# Mutating a minibinder against an Algoriphagus YPEB domain protein

The target is the peptidase propeptide and YPEB domain-containing protein from Algoriphagus, or possibly one domain of it.

Target sequence: MKKSFLYYLLFSLVFTLAACQDKDDQEADFSKFREIAYNYLDDSTQETIVGNWKKAFVRKNGNGNYEVLFNTTYDALLGPIVVEIDGKTRDVIRIYPRD

Starting minibinder, 94 residues: PERAMRRTLRALERRGASADRVRRIRRLFRKILELAERVRQRDMGLYREVVAVLERKLGRILRMVESGAPHWAERAEDNAEDIVEELEKILEAM

Co-folded model of the target and the binder:
């Protein structure tokens, strides 16, 4: 019991620390992509974004680029804003057509 | 978007949609134009985005009808109803 609990506790700590480190690195990268995407939008478009843009959904696509998704007040018809960013250069490639 | 609407109505007629269904869809299209005009009167920038989306959605409806996709007549009406609801939500959010 005590030996098994200590072993489980140590494994949990190691896995937690490793997951935290990887998650922190990924969040730092995503934070950069969110900022690039948000600042690319003009002021009027930024004003339509609902929620905290600093928590916007980010995913890597099949081309090695990153997609940043912002929900807006007009999603019902227009859908979210999606900004594609080059994963290597961090240049904005395009904003996807909305719908 | 008016041209895409006229083409869609003609395509529905050519493929044999019932007269009642064509009339309902025509009414829905007139409502879409009315709602879009209300957006234009309040926000020209948003209106341009709305029109771009309407053109794409209407184009997809037209292609669906022209190709004879499954349930094309019912789906055309359903899609038009959805667009009306989506526009109403846009106007409510303004």
């Amino acid at each position: 019991m005590k030996k098994s609990f200590l072993y489980y506790l140590l494994f949990s700590l190691v896995f937690t620390l490793a997951a935290c480190q990887d998650k922190d690195d990924q969040e730092a990268d995503f934070s950069k992509f969110r900022e690039i995407a948000y600042n690319y939008l003009d002021d009027s478009t930024q004003e339509t974004i609902v929620g905290n843009w600093k928590k916007a959904f980010v995913r890597k696509n099949g081309n090695g680029n990153y997609e940043v998704l912002f929900n807006t007040t007009y999603d019902a018809l227009l859908g979210p804003i999606v900004v594609e960013i080059d994963g290597k250069t961090r240049d904005v490639i395009r904003i996807y057509p909305r719908d | 978007p008016e041209r895409a609407m006229r083409r869609t109505l003609r395509a529905l007629e050519r493929r044999g949609a019932s007269a009642d269904r064509v009339r309902r869809i025509r009414r829905l299209f007139r409502k879409i134009l009315e709602l879009a005009e209300r957006v234009r009167q309040r926000d020209m920038g948003l209106y341009r985005e709305v029109v771009a989306v309407l053109e794409r959605k209407l184009g997809r409806i037209l292609r669906m009808v022209e190709s004879g996709a499954p349930h094309w007549a019912e789906r055309a009406e359903d899609n038009a109803e959805d667009i009306v609801e989506e526009l109403e939500k846009i106007l409510e959010a303004m």

The site centers on the target's helical Ala76, Leu77 and Leu78, together with Tyr74 in a neighboring loop. Binder helices 3 and 4 cover this largely hydrophobic patch, and helix 3 also reaches the target's charged loop residues Arg98 and Asp99.

All structures and binding effects here are computed, not measured. Each variant is compared with the baseline, the best design up to that point.

## Ile90→Glu and Ala93→Gly

Q: How is the variant with Ile90→Glu and Ala93→Gly predicted to bind compared with the baseline?

A: Far more weakly. On binder helix 4, Ile90 rests against the target's Tyr74 and Leu77, and Ala93 against Tyr74. The variant has no reliable bound arrangement. Burying a charge could be costly, as could loosening the helix with glycine, but the two effects cannot be separated.

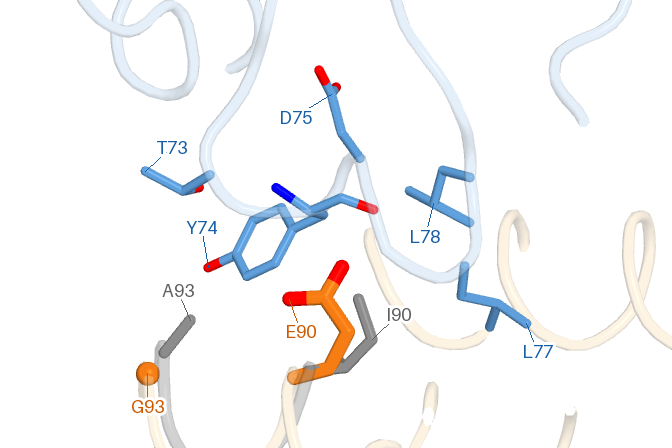
Ile90→Glu and Ala93→Gly are laid onto the baseline pose, with old side chains gray, new ones orange, and target Thr73, Tyr74, Asp75, Leu77 and Leu78 blue. Only one of the repeated predictions is pictured each time, with dashes for its possible hydrogen bonds; some don't hold up in repeat predictions, and the text doesn't count them.

## Val53→Tyr

Q: Does Val53→Tyr tend to improve or spoil predicted binding?

A: It spoils it badly. Val53, on binder helix 3, nestles among the target's Leu77, Leu78 and Asp99. With tyrosine, the binder cannot be placed with confidence, perhaps because the ring is too large for that space.

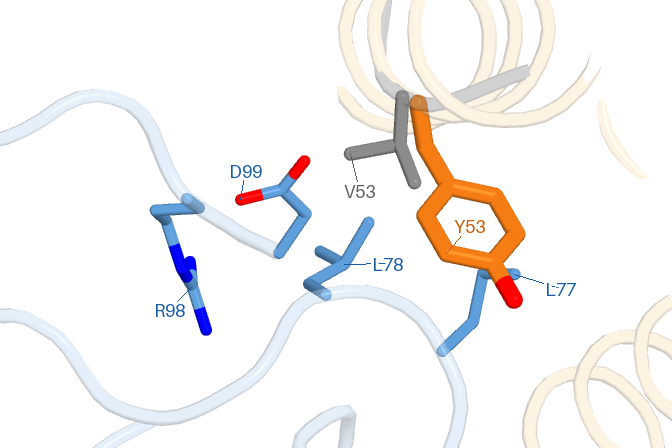
Val53→Tyr is overlaid on the baseline pose beside target Leu77, Leu78, Arg98 and Asp99.

## Arg56→Gln

Q: Is Arg56→Gln expected to enhance binding?

A: No, it greatly reduces predicted binding. From binder helix 3, Arg56 hydrogen-bonds to the backbone of target Arg98 and forms a salt bridge with Asp99. Glutamine is shorter and neutral, which may be why no convincing complex emerges.

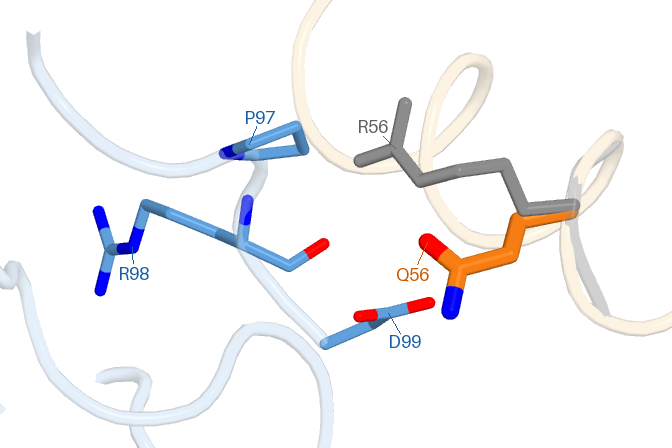
Arg56→Gln is laid onto the baseline pose near target Pro97, Arg98 and Asp99.

## Val53→Met

Q: Which direction does predicted binding move with Val53→Met?

A: Sharply downward. Valine's fit against target Leu77, Leu78 and Asp99 gives way to an uncertain placement of the binder. Methionine is hydrophobic too, so its length or shape is the likelier problem.

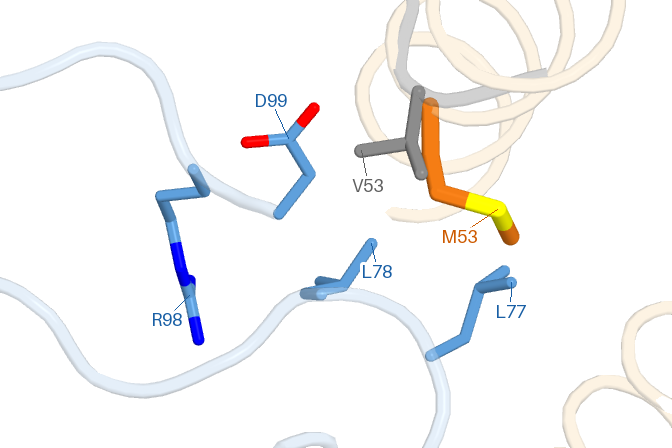
Val53→Met is superimposed on the baseline pose with target Leu77, Leu78, Arg98 and Asp99.

## Lys57→Gln

Q: How does the Lys57→Gln variant compare with the baseline?

A: It is predicted to bind much more weakly. Lys57, on binder helix 3, lies against target Leu77, and the variant finds no dependable fit. Lysine's long hydrocarbon stem may cover a leucine better than a shorter side chain ending in an amide.

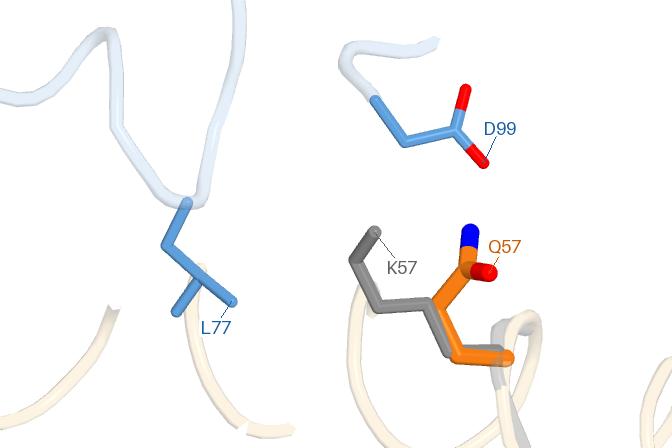
Lys57→Gln is overlaid on the baseline pose near target Leu77 and Asp99.

## Val50→Met

Q: Is Val50→Met likely to improve or spoil binding?

A: It is predicted to spoil it severely. Val50 is another helix 3 residue touching target Leu77, and with methionine the binder's position becomes unclear. The longer side chain may crowd the packing around that leucine.

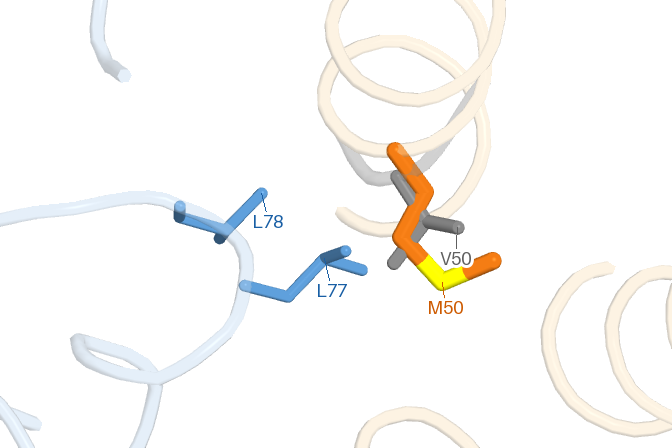
Val50→Met is shown with target Leu77 and Leu78.

## Arg56→Glu

Q: Does Arg56→Glu enhance modelled binding?

A: No, it reduces it steeply. Arginine pairs with the target's Arg98 backbone and Asp99, whereas the variant yields no trustworthy complex. Glutamate cannot donate the same hydrogen bond, and it probably repels the aspartate.

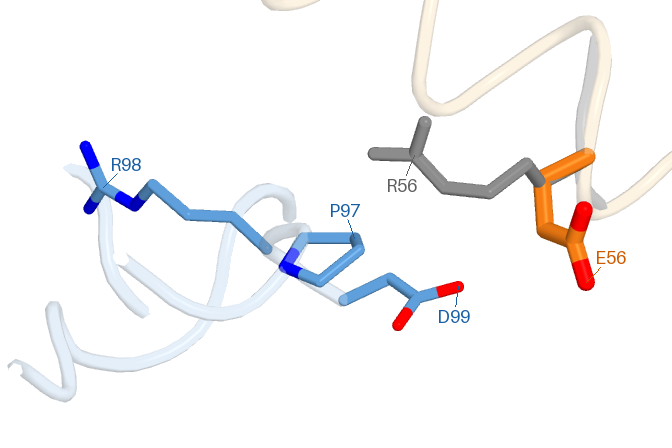
Arg56→Glu is laid onto the baseline pose beside target Pro97, Arg98 and Asp99.

## Ile90→Val

Q: Which way does computed binding move with Ile90→Val?

A: Upward. Valine is one carbon smaller and keeps isoleucine's contacts with target Tyr74 and Leu77, while the binder's Leu87 loses touch with Leu77. The smaller side chain may seat more comfortably, though the contacts alone do not explain the gain. Val90 joins the baseline.

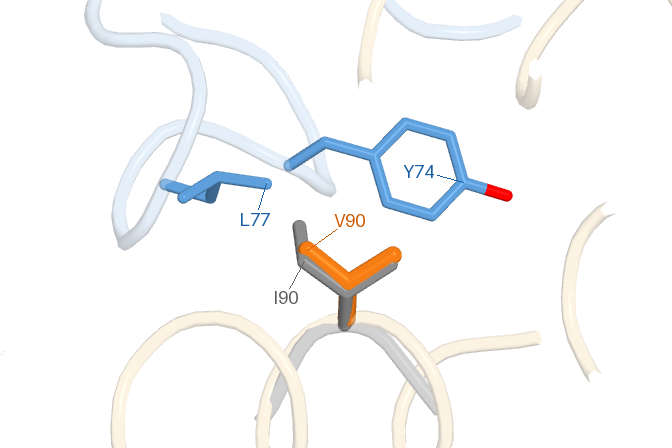
Ile90→Val is shown with target Tyr74 and Leu77.

## Met94→Phe

Q: How is the Met94→Phe variant expected to bind relative to the baseline?

A: Far more weakly. Met94, in the loop at the binder's very end, leans on target Tyr74. Aromatic rings often pair well, yet phenylalanine leaves no reliable bound structure. A rigid ring may not fit where flexible methionine does.

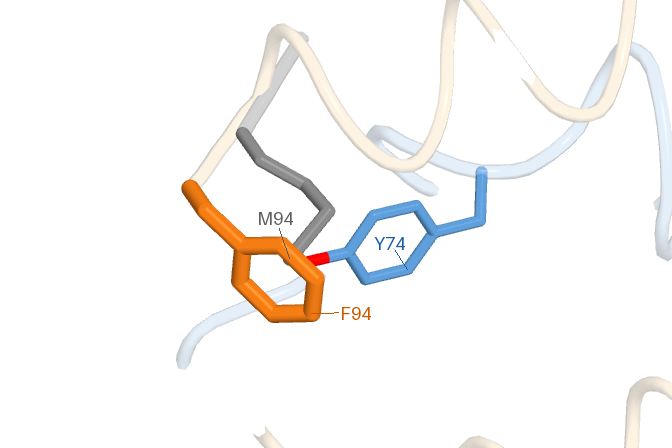
Met94→Phe appears beside target Tyr74.

## Val53→Thr

Q: Does Val53→Thr tend to help or harm predicted binding?

A: It tends to help. In the baseline, Val53 touches target Leu77, Leu78, Arg98 and Asp99. Threonine still meets the leucines and Asp99, and adds a hydrogen bond to the Arg98 backbone. Unlike tyrosine or methionine, it has nearly valine's shape, which probably lets it offer a hydroxyl without crowding. Thr53 is carried forward with Val90.

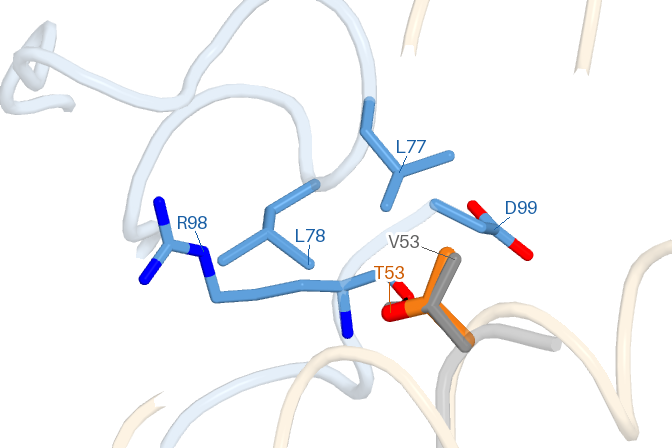
Val53→Thr is shown among target Leu77, Leu78, Arg98 and Asp99.

## Arg56→Gln alongside Thr53 and Val90

Q: Does Arg56→Gln enhance predicted binding on this baseline?

A: No, it again reduces it greatly. Here Arg56 lies against target Pro97 and hydrogen-bonds to the Arg98 backbone, without the Asp99 salt bridge. Glutamine still leaves the complex uncertain, suggesting that arginine's reach and backbone contact matter beyond that charge pair.

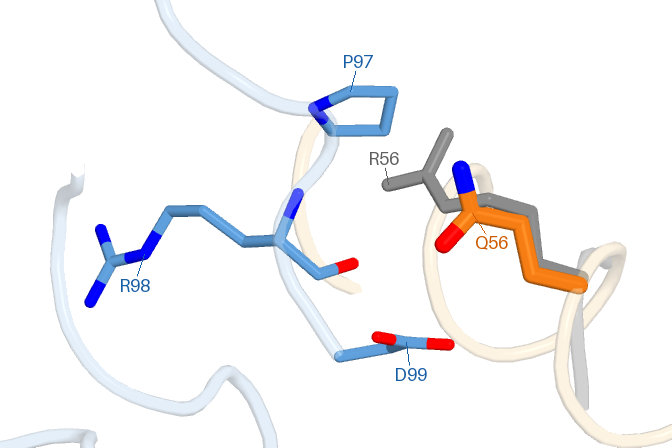
Arg56→Gln appears with target Pro97, Arg98 and Asp99.

## Arg56→Trp and Glu86→Trp

Q: Where does modelled binding go with Arg56→Trp and Glu86→Trp?

A: A long way down. Arg56 engages target Pro97 and Arg98, while Glu86, on binder helix 4, rests on target Ala76 and Leu77. With both tryptophans, no credible docking remains. Added bulk at either position, or the loss of arginine, could be responsible.

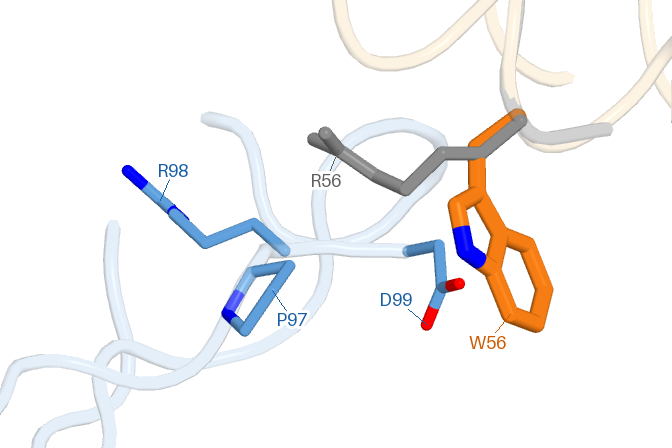
Arg56→Trp is overlaid on the baseline pose near target Pro97, Arg98 and Asp99.

## Arg56→Glu and Glu86→Leu

Q: How does the variant with Arg56→Glu and Glu86→Leu compare with the baseline?

A: It is predicted to bind far more weakly, with no well-defined placement. Leucine could in principle suit Glu86's spot against target Ala76 and Leu77, but the arginine that meets Pro97 and Arg98 is gone. Arg56→Glu alone is damaging in the starting design, so it may suffice here. Leucine's own effect is unknown.

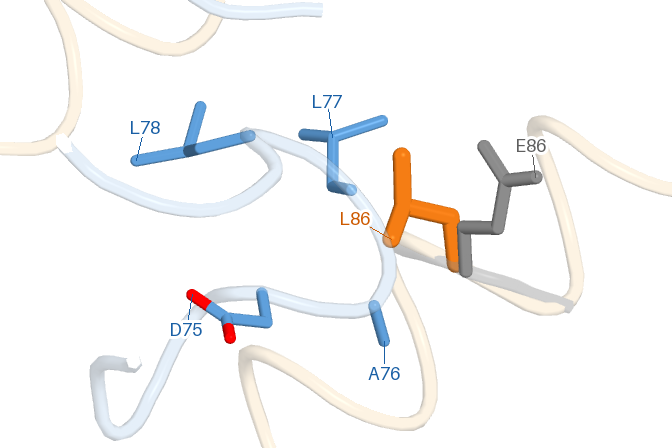
Glu86→Leu is laid onto the baseline pose beside target Asp75, Ala76, Leu77 and Leu78.

## Lys57→Glu

Q: Does Lys57→Glu improve or spoil computed binding?

A: It spoils it badly. Lysine lies along target Leu77, while glutamate, like glutamine, gives no dependable complex. Both mutations shorten the side chain and remove a positive charge in the vicinity of target Asp99, and either change could matter.

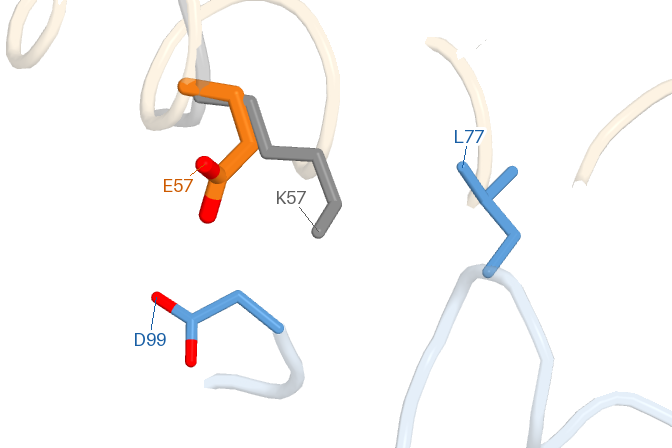
Lys57→Glu is superimposed on the baseline pose with target Leu77 and Asp99.

## Gly45→Lys and Glu86→Gly

Q: Do Gly45→Lys and Glu86→Gly together enhance predicted binding?

A: Yes, they do. Gly45, on binder helix 3, has no steady partner, but lysine forms a salt bridge with target Asp42 and hydrogen-bonds to Ser44 and Thr45. Gly86 only grazes target Ala76 and Leu77, where glutamate rests in the baseline. Elsewhere, binder Lys57 gains a hydrogen bond to the Leu77 backbone, binder Glu49 lets go of target Leu78, and binder Met94 leaves target Tyr74.

The new polar contacts are a plausible source of the gain, although neither mutation is tested alone. Both enter the baseline.

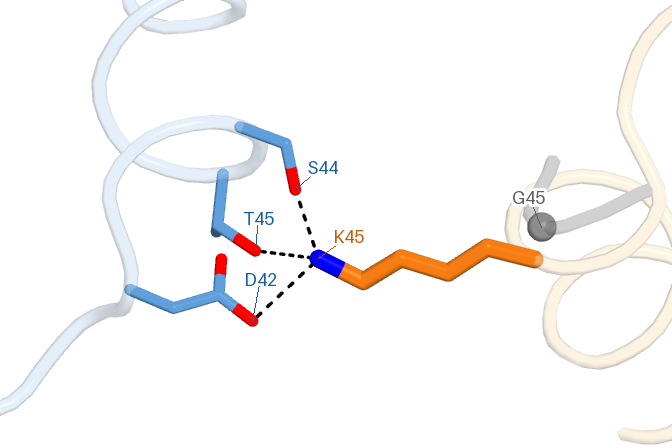
Gly45→Lys is shown with target Asp42, Ser44 and Thr45.

## Lys45→Glu and Arg60→Lys

Q: Which direction does predicted binding take with Lys45→Glu and Arg60→Lys?

A: Downward. Binder Glu45 keeps the hydrogen bond to target Ser44, loses the one to Thr45, and puts a like charge beside Asp42 in place of the salt bridge. Farther along helix 3, Lys60 preserves arginine's salt bridge with target Asp99. Binder Ala93 also loses contact with target Tyr74. Repulsion from Asp42 seems the likeliest cause, but a cost from Lys60 cannot be excluded.

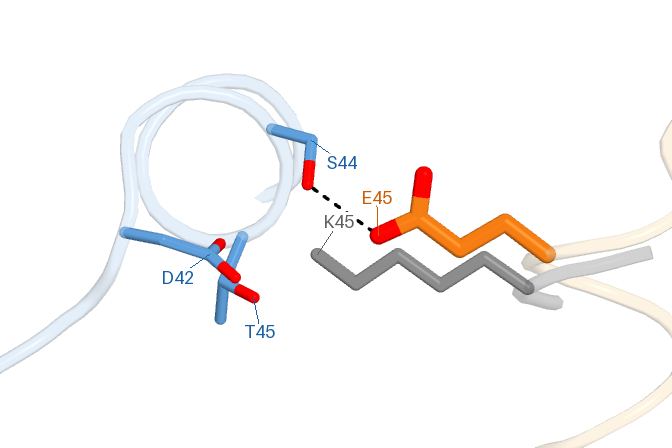
Lys45→Glu appears beside target Asp42, Ser44 and Thr45.

## Val50→Met alongside Lys45, Thr53, Gly86 and Val90

Q: How is the Val50→Met variant predicted to bind compared with this baseline?

A: More weakly, though the drop is milder than in the starting design. Methionine keeps valine's contact with target Leu77, and binder Met94 regains target Tyr74. These contacts do not explain the loss, but crowding would fit both results for this mutation.

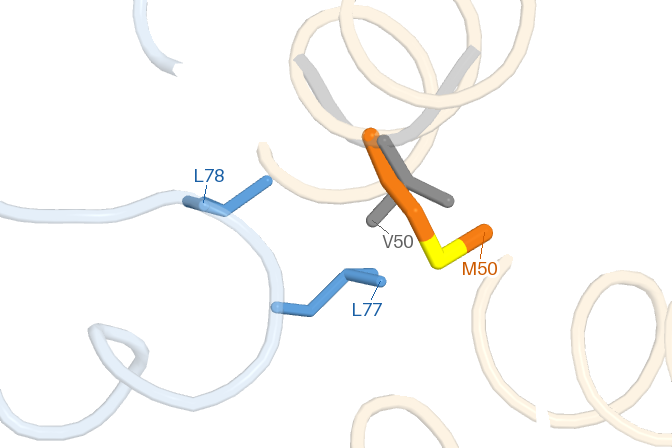
Val50→Met appears beside target Leu77 and Leu78.

## The resulting design

The best design carries Gly45→Lys, Val53→Thr, Glu86→Gly and Ile90→Val. It is predicted to bind far better than the start, with a confidently modelled interface.

Final sequence: PERAMRRTLRALERRGASADRVRRIRRLFRKILELAERVRQRDMKLYREVVATLERKLGRILRMVESGAPHWAERAEDNAEDIVEGLEKVLEAM

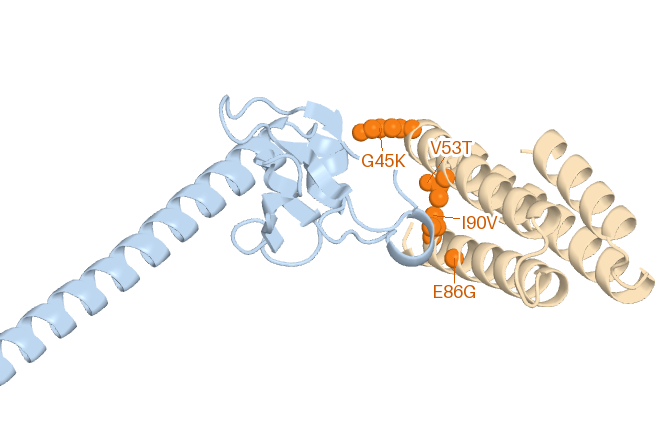
The whole final complex shows the target in pale blue and the binder in pale orange, with side chains that differ from the start as orange spheres.

## What this target wants from a binder

The predictions favor a close fit around the target's Leu77 and Tyr74. Binder Val50, Thr53, Lys57, Leu87 and Val90 surround Leu77, with Leu87 back in contact in the final design. Binder Leu46, Val90 and Ala93 cover Tyr74, and Lys89 rests on target Ala76. Small, branched side chains do best at positions 50, 53 and 90. Thr53's hydrogen bond is absent from the final model, so it may not be essential.

Around this core, the predictions favor long, positive side chains on the binder: Arg56 for target Pro97 and the Arg98 backbone, Lys57 for Leu77 and its backbone, and Arg60 for Asp99. Lys45, favored in combination with Gly86, extends the interface to target Asp42, Ser44 and Thr45.

They disfavor methionine at binder position 50, methionine or tyrosine at 53, phenylalanine at 94, and neutral or acidic replacements for Arg56 and Lys57. Glutamate at 45 or 90 also looks best avoided, though that evidence comes only from paired mutations.